# Designing a minibinder against PaREP6

The binder's site on PaREP6, a protein from the TACK group of archaea, spans the N-terminal helix, a short loop with its neighbouring helices, and the C-terminal tail. All structures and binding outcomes here were computed, and none was measured.

Target sequence: MSKLEKWYRLEEEVREIRRRSADWGFIETLPPKLRAALKYCIETGDLYVASRIAGPTVEEFNELRKKAGIPNVA

Starting binder, 82 residues: SGELARRLEGLLESEDDRRLYREIVAKLEVLAREVRGLSKDVRKNALIQVALREIRAALTVEDPRKVKRAAVALIDNGFLPQ

Computed backbone of the complex, before any changes:
Amino acid sequence: MSKLEKWYRLEEEVREIRRRSADWGFIETLPPKLRAALKYCIETGDLYVASRIAGPTVEEFNELRKKAGIPNVA
Amino acid sequence: SGELARRLEGLLESEDDRRLYREIVAKLEVLAREVRGLSKDVRKNALIQVALREIRAALTVEDPRKVKRAAVALIDNGFLPQ
Repeated sequence: MSKLEKWYRLEEEVREIRRRSADWGFIETLPPKLRAALKYCIETGDLYVASRIAGPTVEEFNELRKKAGIPNVA
Repeated sequence: SGELARRLEGLLESEDDRRLYREIVAKLEVLAREVRGLSKDVRKNALIQVALREIRAALTVEDPRKVKRAAVALIDNGFLPQ
């Protein structure tokens, strides 16, 4: 397995941890922008970019991330 | 927490690795000063995401793991303010 393939597998593993941990029931109750932002956060782990999608400050979005059960694992 | 460290353990193999590490450290130190006023979780996320961007950029070069190890070493050795 090439070094690139090993890196992509590790990225996928972290993404799966976020997907598995997320409270999808809670996420589905939210307005579309917040729902999209949380899904972006699940896929990328990028809290700052996700907060720009959502609209609130990054600190406010971080509280929403916690409520949604999304771990801060990159 | 340790997930990024485990992902990056394989990158520091040579003197070229150490040079890349120093460049990443400099970028993360600048960012750490810029985000001092933010909560611990937000600071950690911001630093991790920049380190991952540097690693993803390095995936287009011969040894992308150099950036990964450099980011882990920076975070684990406390080069960045808490």

A script chose the edits, always in the binder. Each mutant was built on the current lead and compared with it. The start had no reliably predicted binding position, so its contacts were unknown.

## Helices and loops of the binder

The first mutant, Glu3Arg/Val42Ile/Arg65Asn, changed helices 1, 3 and 4. It ranked worse than the start. Its placement was also uncertain, leaving no contacts to explain the result.

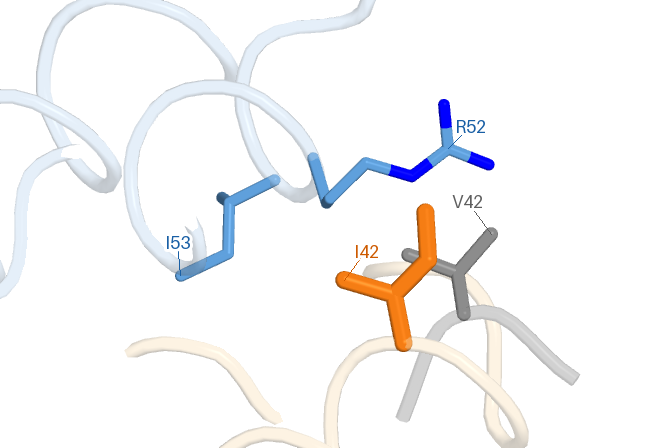
Val42Ile in superposed models near target Arg52 and Ile53, with old side chains gray, new ones orange and target residues blue. These views use one predicted model apiece and draw its polar contacts as dashes; only those that persist from model to model count as bonds in the text.

Leu38His/Leu59Ser/Glu62Lys/Lys68Tyr altered three loop residues and one in helix 4. It scored below the start, again without a dependable pose.

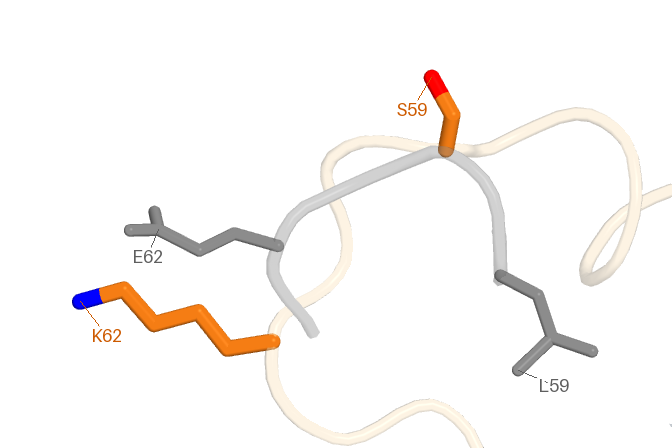
Leu59Ser and Glu62Lys in superposed models, with no target residue close enough to draw.

Asn45Asp/Arg53Gln/Arg65Met added an acid to helix 3 and removed two positive charges. The mutant underperformed in silico, and its interface remained undefined.

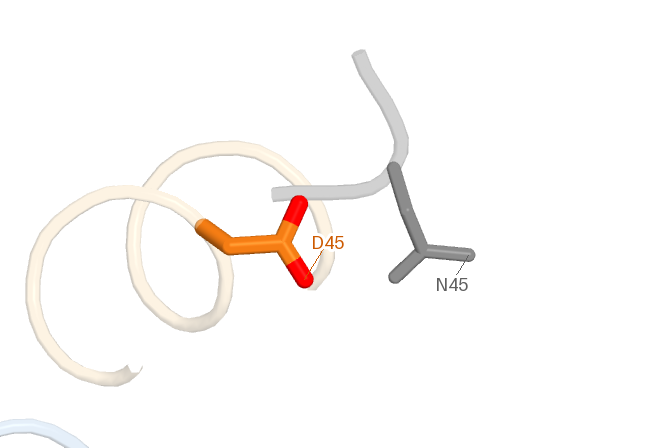
Asn45Asp in superposed models, with no target residue within drawing range.

Glu3Tyr/Asn45Val/Ile55Phe/Asp63Tyr introduced three aromatic rings and a valine. By the model, it was less likely to bind. The extra hydrophobic surface brought no settled pose.

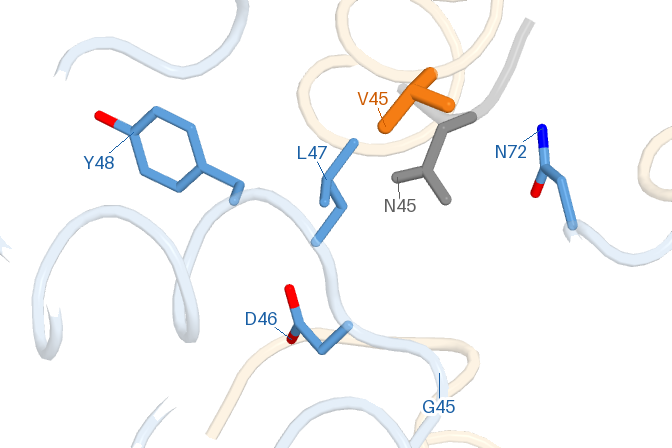
Asn45Val beside target Gly45, Asp46, Leu47, Tyr48 and Asn72.

Leu38Arg/Leu52Arg/Arg56Asn/Glu62Ser changed two loop positions and two in helix 3. It ranked better and became the current lead, now with a defined pose. Arg38 hydrogen-bonded to target Tyr48 and lay against target Val58. Arg52 rested on target Trp7 and formed a salt bridge with target Glu11, although it also approached the target's like-charged Arg15 and Arg18. Asn56 grazed target Trp7, and Ser62 had no lasting contact. The arginines plausibly helped orient the binder, but no edit was tested alone.

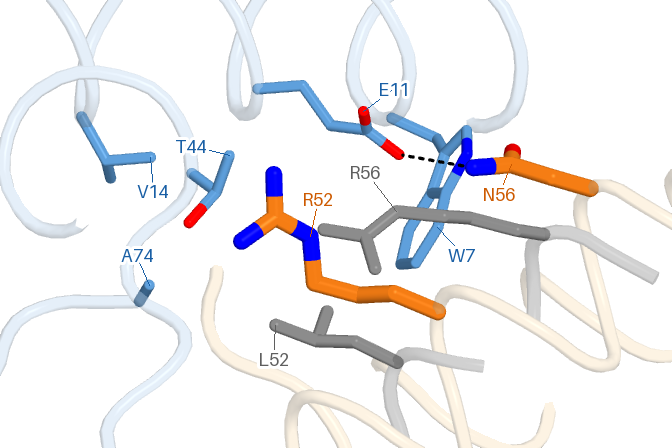
Leu52Arg and Arg56Asn near target Trp7, Glu11, Val14, Thr44 and Ala74.

## Around target Trp7, Asp46 and Tyr48

In the lead, Ile48 touched target Ala74, Arg53 paired with target Asp46, Ala71 had no steady partner and Ile75 met target Trp7. Ile48Val/Arg53Val/Ala71Tyr/Ile75Pro changed all four and scored far below it. The pose became unreliable. Losing the salt bridge could have contributed, as could proline in helix 4, since it cannot donate a backbone hydrogen bond.

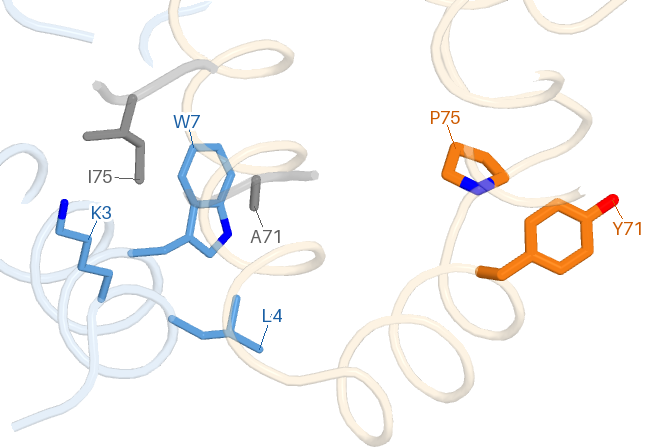
Ile75Pro and Ala71Tyr overlaid near target Lys3, Leu4 and Trp7.

Gln49Asn/Pro64Thr/Asp76Asn/Leu80Tyr came next. Gln49 had hydrogen-bonded to the backbone of target Gly45 and leaned on target Asp46, Leu80 had touched target Trp7, and the other two had no regular partners. The edits were predicted to destabilize the complex, and no clear pose remained. Asparagine, one carbon shorter than glutamine, may have fallen short of the target loop.

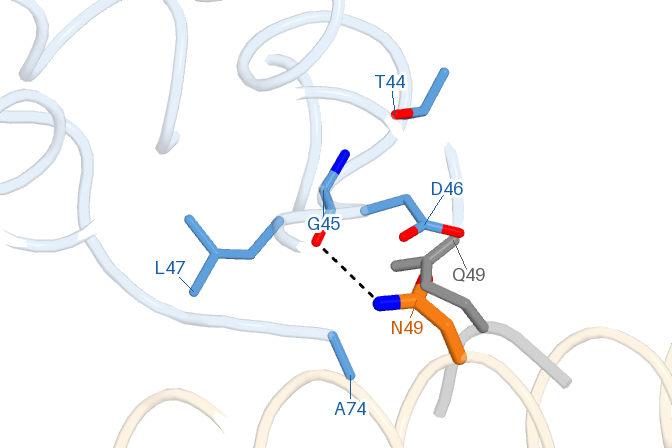
Gln49Asn beside target Thr44, Gly45, Asp46, Leu47 and Ala74.

Arg38Leu/Ile55Pro/Gln82Glu replaced the arginine at target Tyr48 and Val58, an isoleucine against target Trp7, and a glutamine that brushed target Leu10. It ranked worse and could not be placed reliably. Leucine cannot make arginine's side-chain hydrogen bond, and proline may have distorted helix 3.

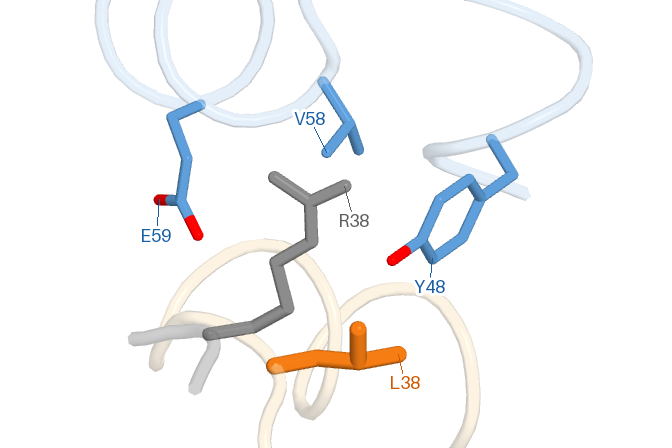
Arg38Leu overlaid near target Tyr48, Val58 and Glu59.

Lys44Ser/Arg53Ala/Lys68Arg edited a residue skimming target Asn72, the partner of target Asp46, and a lysine against target Leu4. It underperformed badly in silico, with its position unresolved. Arg53 had again been removed in a large setback, suggesting that its salt bridge mattered, though other edits accompanied it both times.

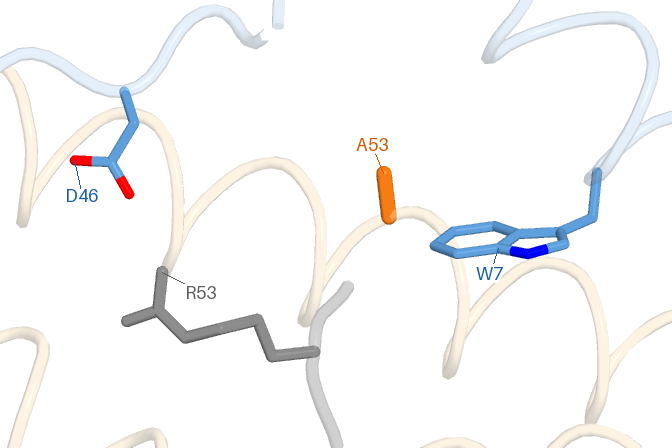
Arg53Ala overlaid near target Trp7 and Asp46.

Arg38Asp/Asn45Met/Asp76Glu changed the partner of target Tyr48, the uninvolved Asp76, and Asn45, which hydrogen-bonded to target Asn72 and the backbone of target Gly45 and Leu47. By the model, this mutant was far less likely to bind, and its pose was uncertain. Methionine lacks the amide for that network, and Asp38 may have been repelled by target Glu59.

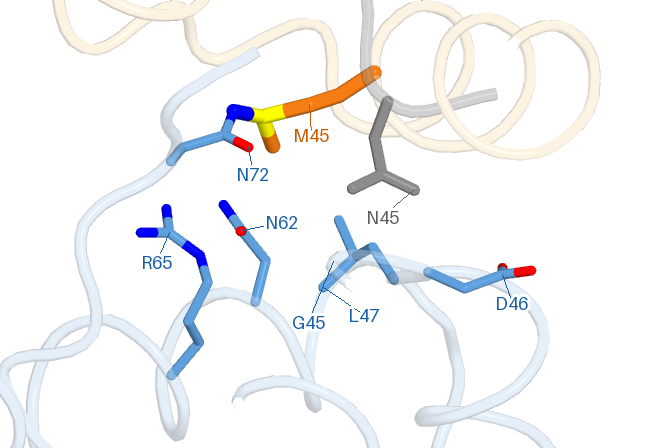
Asn45Met among target Gly45, Asp46, Leu47, Asn62, Arg65 and Asn72.

## Around target Glu59 and the N-terminal helix

Ser39 hydrogen-bonded to target Glu59 and Ala46 sat against target Tyr48, while Gln49 met the target's Gly45 loop and Leu80 its Trp7. Ser39Leu/Ala46Ser/Gln49Phe/Leu80Ile ranked far worse, with no trustworthy placement. Hydrophobic side chains at 39 and 49 could not supply the polar bonds of the originals, a possible cause.

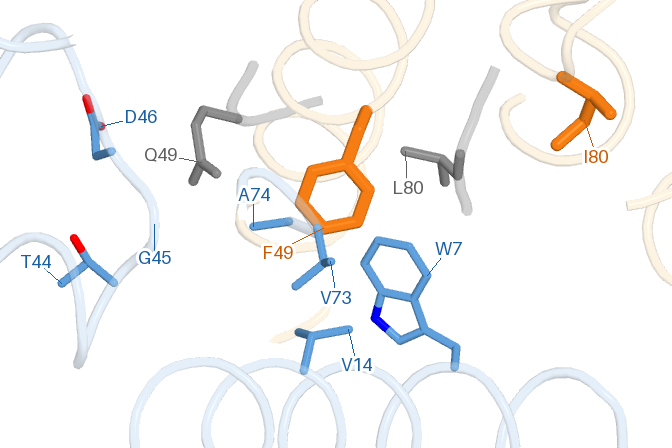
Gln49Phe and Leu80Ile overlaid near target Trp7, Val14, Gly45, Asp46 and Ala74.

Ser39Asp/Leu59Thr/Lys68Tyr replaced that same serine and two residues resting on target Leu4. It scored far above the current lead and took its place. The pose shifted: Tyr68 lay against target Trp7 and Ala74, Thr59 had no steady contact, and Asp39 only grazed target Glu59. Binder Arg38 and Asp41 gained salt bridges to target Glu59 and Lys66, respectively, and binder Asp63 reached target Lys3. Binder Leu80 left target Trp7, Val42 left target Glu59, and Arg52 moved away from target Arg18.

A broad ring against tryptophan is an attractive explanation. However, Lys68Tyr had also appeared in a losing mutant of the start, so any benefit probably depended on its surroundings.

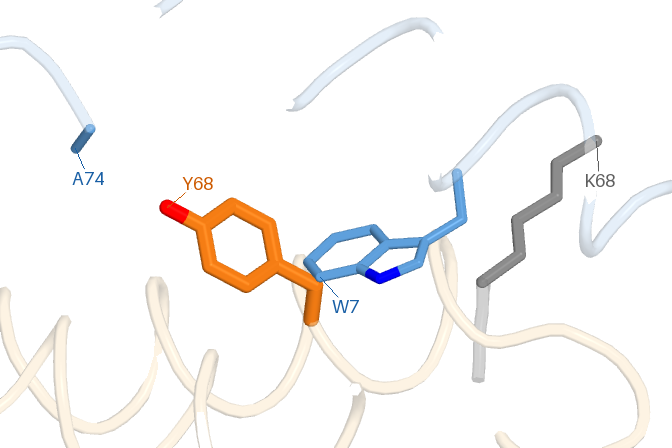
Lys68Tyr in superposed models, with target Trp7 and Ala74.

Glu34Arg/Arg38His/Asn45Ser/Asn56Arg changed a residue without steady contacts, the partner of target Tyr48 and Glu59, the loop-binding Asn45, and Asn56, by now hydrogen-bonded to target Trp7 and Glu11. It was predicted to destabilize the complex substantially. Arg34 found no partner, and His38 hydrogen-bonded to target Tyr48 and Glu59 without the salt bridge. Ser45 kept the backbone bonds but missed target Asn72, while Arg56 paired with target Glu11 but lost target Trp7. Binder Asp63 and Pro64 also left target Lys3 and Leu4. These scattered losses may have outweighed new contacts, including the salt bridge.

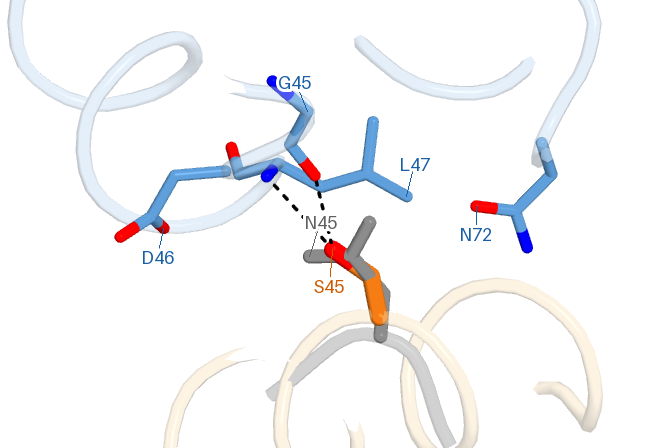
Asn45Ser beside target Gly45, Asp46, Leu47 and Asn72.

Leu31Glu/Asp39Ser changed a helix 2 residue with no regular target contact and the aspartate grazing target Glu59. It outperformed the current lead in silico and was carried forward. Glu31 found no partner, but Ser39 again hydrogen-bonded to target Glu59 through backbone and side chain. Binder Val42 regained target Glu59 and binder Arg65 reached target Leu10, although Arg38 lost its salt bridge. A hydroxyl probably suited the target's acid better than another acid did, implying that the earlier gain came despite Ser39Asp.

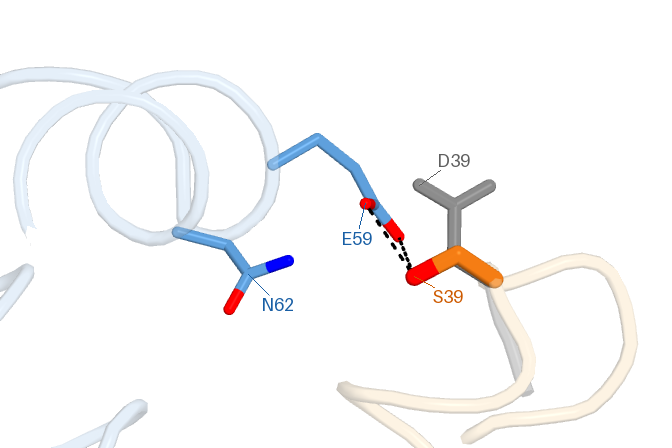
Asp39Ser near target Glu59 and Asn62.

## The target's Gly45 loop and its flanks

Ser39His/Val42Ala/Gln49Glu/Asn56Val replaced the hydrogen-bonding partners of target Glu59, Gly45, Trp7 and Glu11, plus a valine nestled among target Tyr48, Val58, Glu59 and Asn62. It ranked far worse, and the model could not settle on a pose. Alanine may have left a cavity, while Glu49 would have put negative charge beside target Asp46.

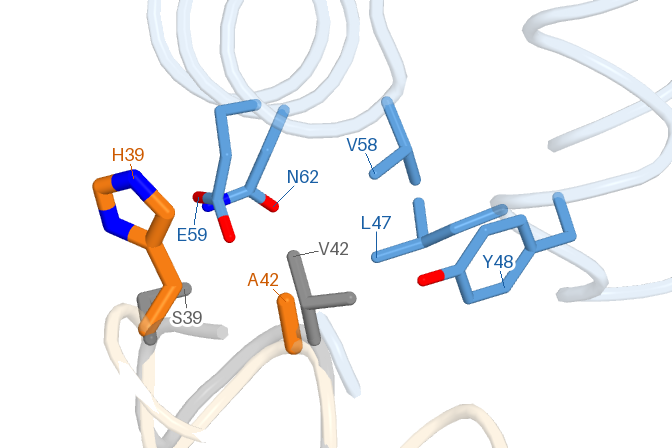
Val42Ala and Ser39His overlaid near target Leu47, Tyr48, Val58, Glu59 and Asn62.

Ser39Thr/Gln49Arg/Tyr68Thr revisited the residues at target Glu59 and Gly45, along with the tyrosine covering target Trp7, Leu10 and Ala74. The model judged it much less likely to bind. Thr39 kept the hydrogen bonds, and Arg49 switched to the backbone of target Thr44. Thr68 lost target Trp7 and only brushed the other two, while binder Val35 left target Tyr48 and Arg38 left target Val58 and Glu59. Removing the ring was a plausible cause, though not an isolated one.

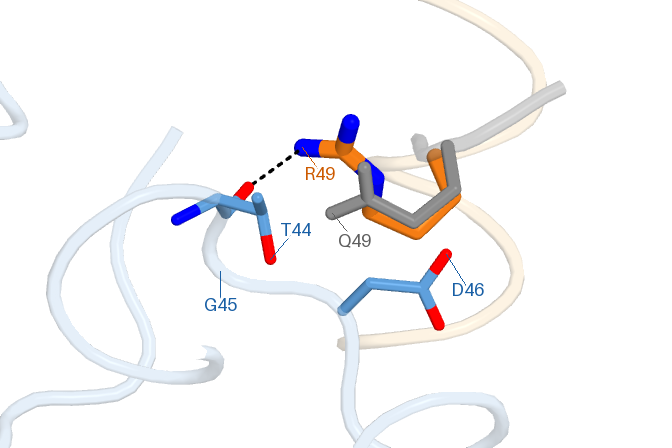
Gln49Arg beside target Thr44, Gly45 and Asp46.

Asn45Val/Gln49Leu exchanged both amides that bonded to the target loop's backbone for hydrocarbons. It scored far below the lead and had no dependable pose. Both edits affected the same patch, suggesting that this exposed backbone needed polar partners.

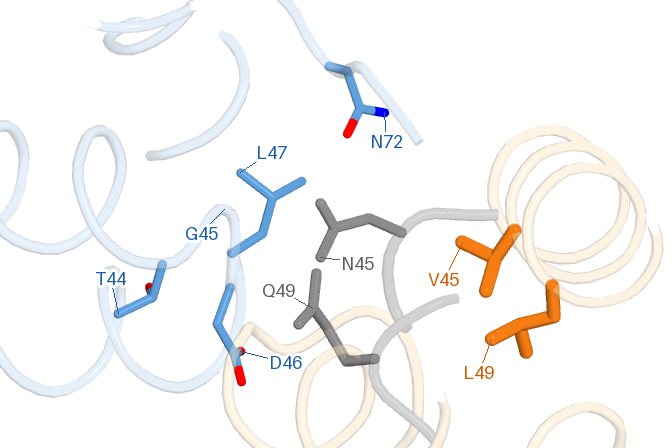
Asn45Val and Gln49Leu overlaid near target Thr44 to Leu47 and Asn72.

Ile48Val/Arg52Asp/Pro64His changed the contact with target Ala74, the arginine linking target Glu11 and Thr44, and a proline against target Lys3, Leu4 and Trp7. It underperformed by a wide margin in silico, with uncertain placement. Charge reversal opposite target Glu11 probably hurt, though either packing change could have contributed.

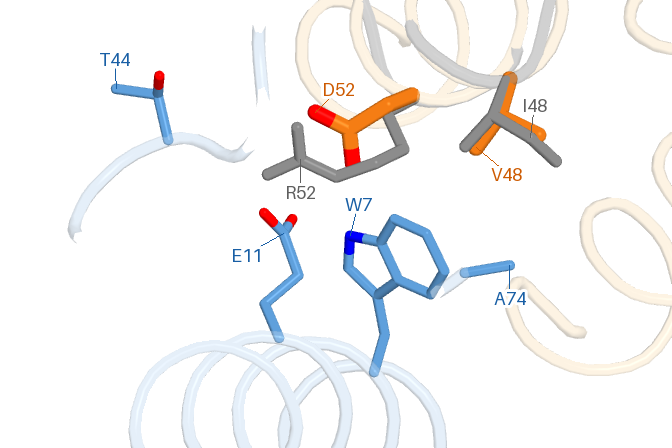
Arg52Asp and Ile48Val overlaid near target Trp7, Glu11, Thr44 and Ala74.

## The complete interface

The best design carried Leu31Glu/Leu38Arg/Leu52Arg/Arg56Asn/Leu59Thr/Glu62Ser/Lys68Tyr. It ranked far better than the start, and its interface was predicted with confidence.

Final binder: SGELARRLEGLLESEDDRRLYREIVAKLEVEAREVRGRSKDVRKNALIQVARREINAATTVSDPRKVYRAAVALIDNGFLPQ

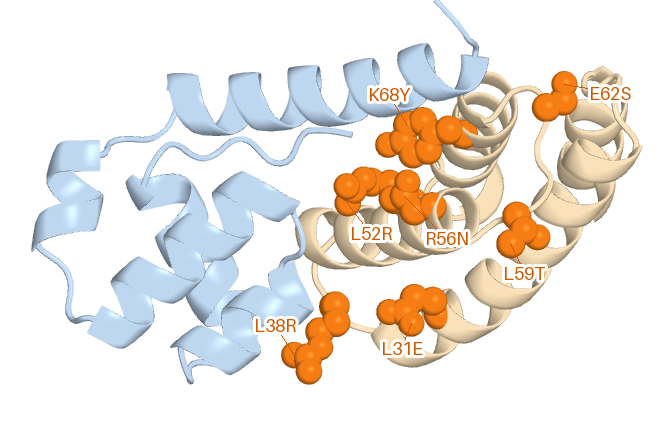
The final complex, with the target pale blue, the binder pale orange and side chains differing from the start as orange spheres.

With edits always combined, preferences at single positions remained inferences. The predictions favored a polar centre on binder helix 3: amides at 45 and 49 for the target loop's backbone, arginines at 52 and 53 for target Glu11 and Asp46, and Asn56 for target Trp7 and Glu11. Binder Asp41 complemented target Arg65 and Lys66, but was never varied.

On one flank, the model favored Tyr68 over target Trp7, Leu10 and Ala74, supported by binder Ile48, Ile55, Pro64 and Arg65. On the other, it favored binder Val35, Val42 and Ala46 against target Tyr48, with Arg38 hydrogen-bonding to that tyrosine and a small hydroxyl at 39 facing target Glu59.

The predictions argued against hydrophobic replacements at 45 and 49, acids facing the target's acids, smaller side chains at 42, 48 and 68, and new prolines within binder helices 3 and 4.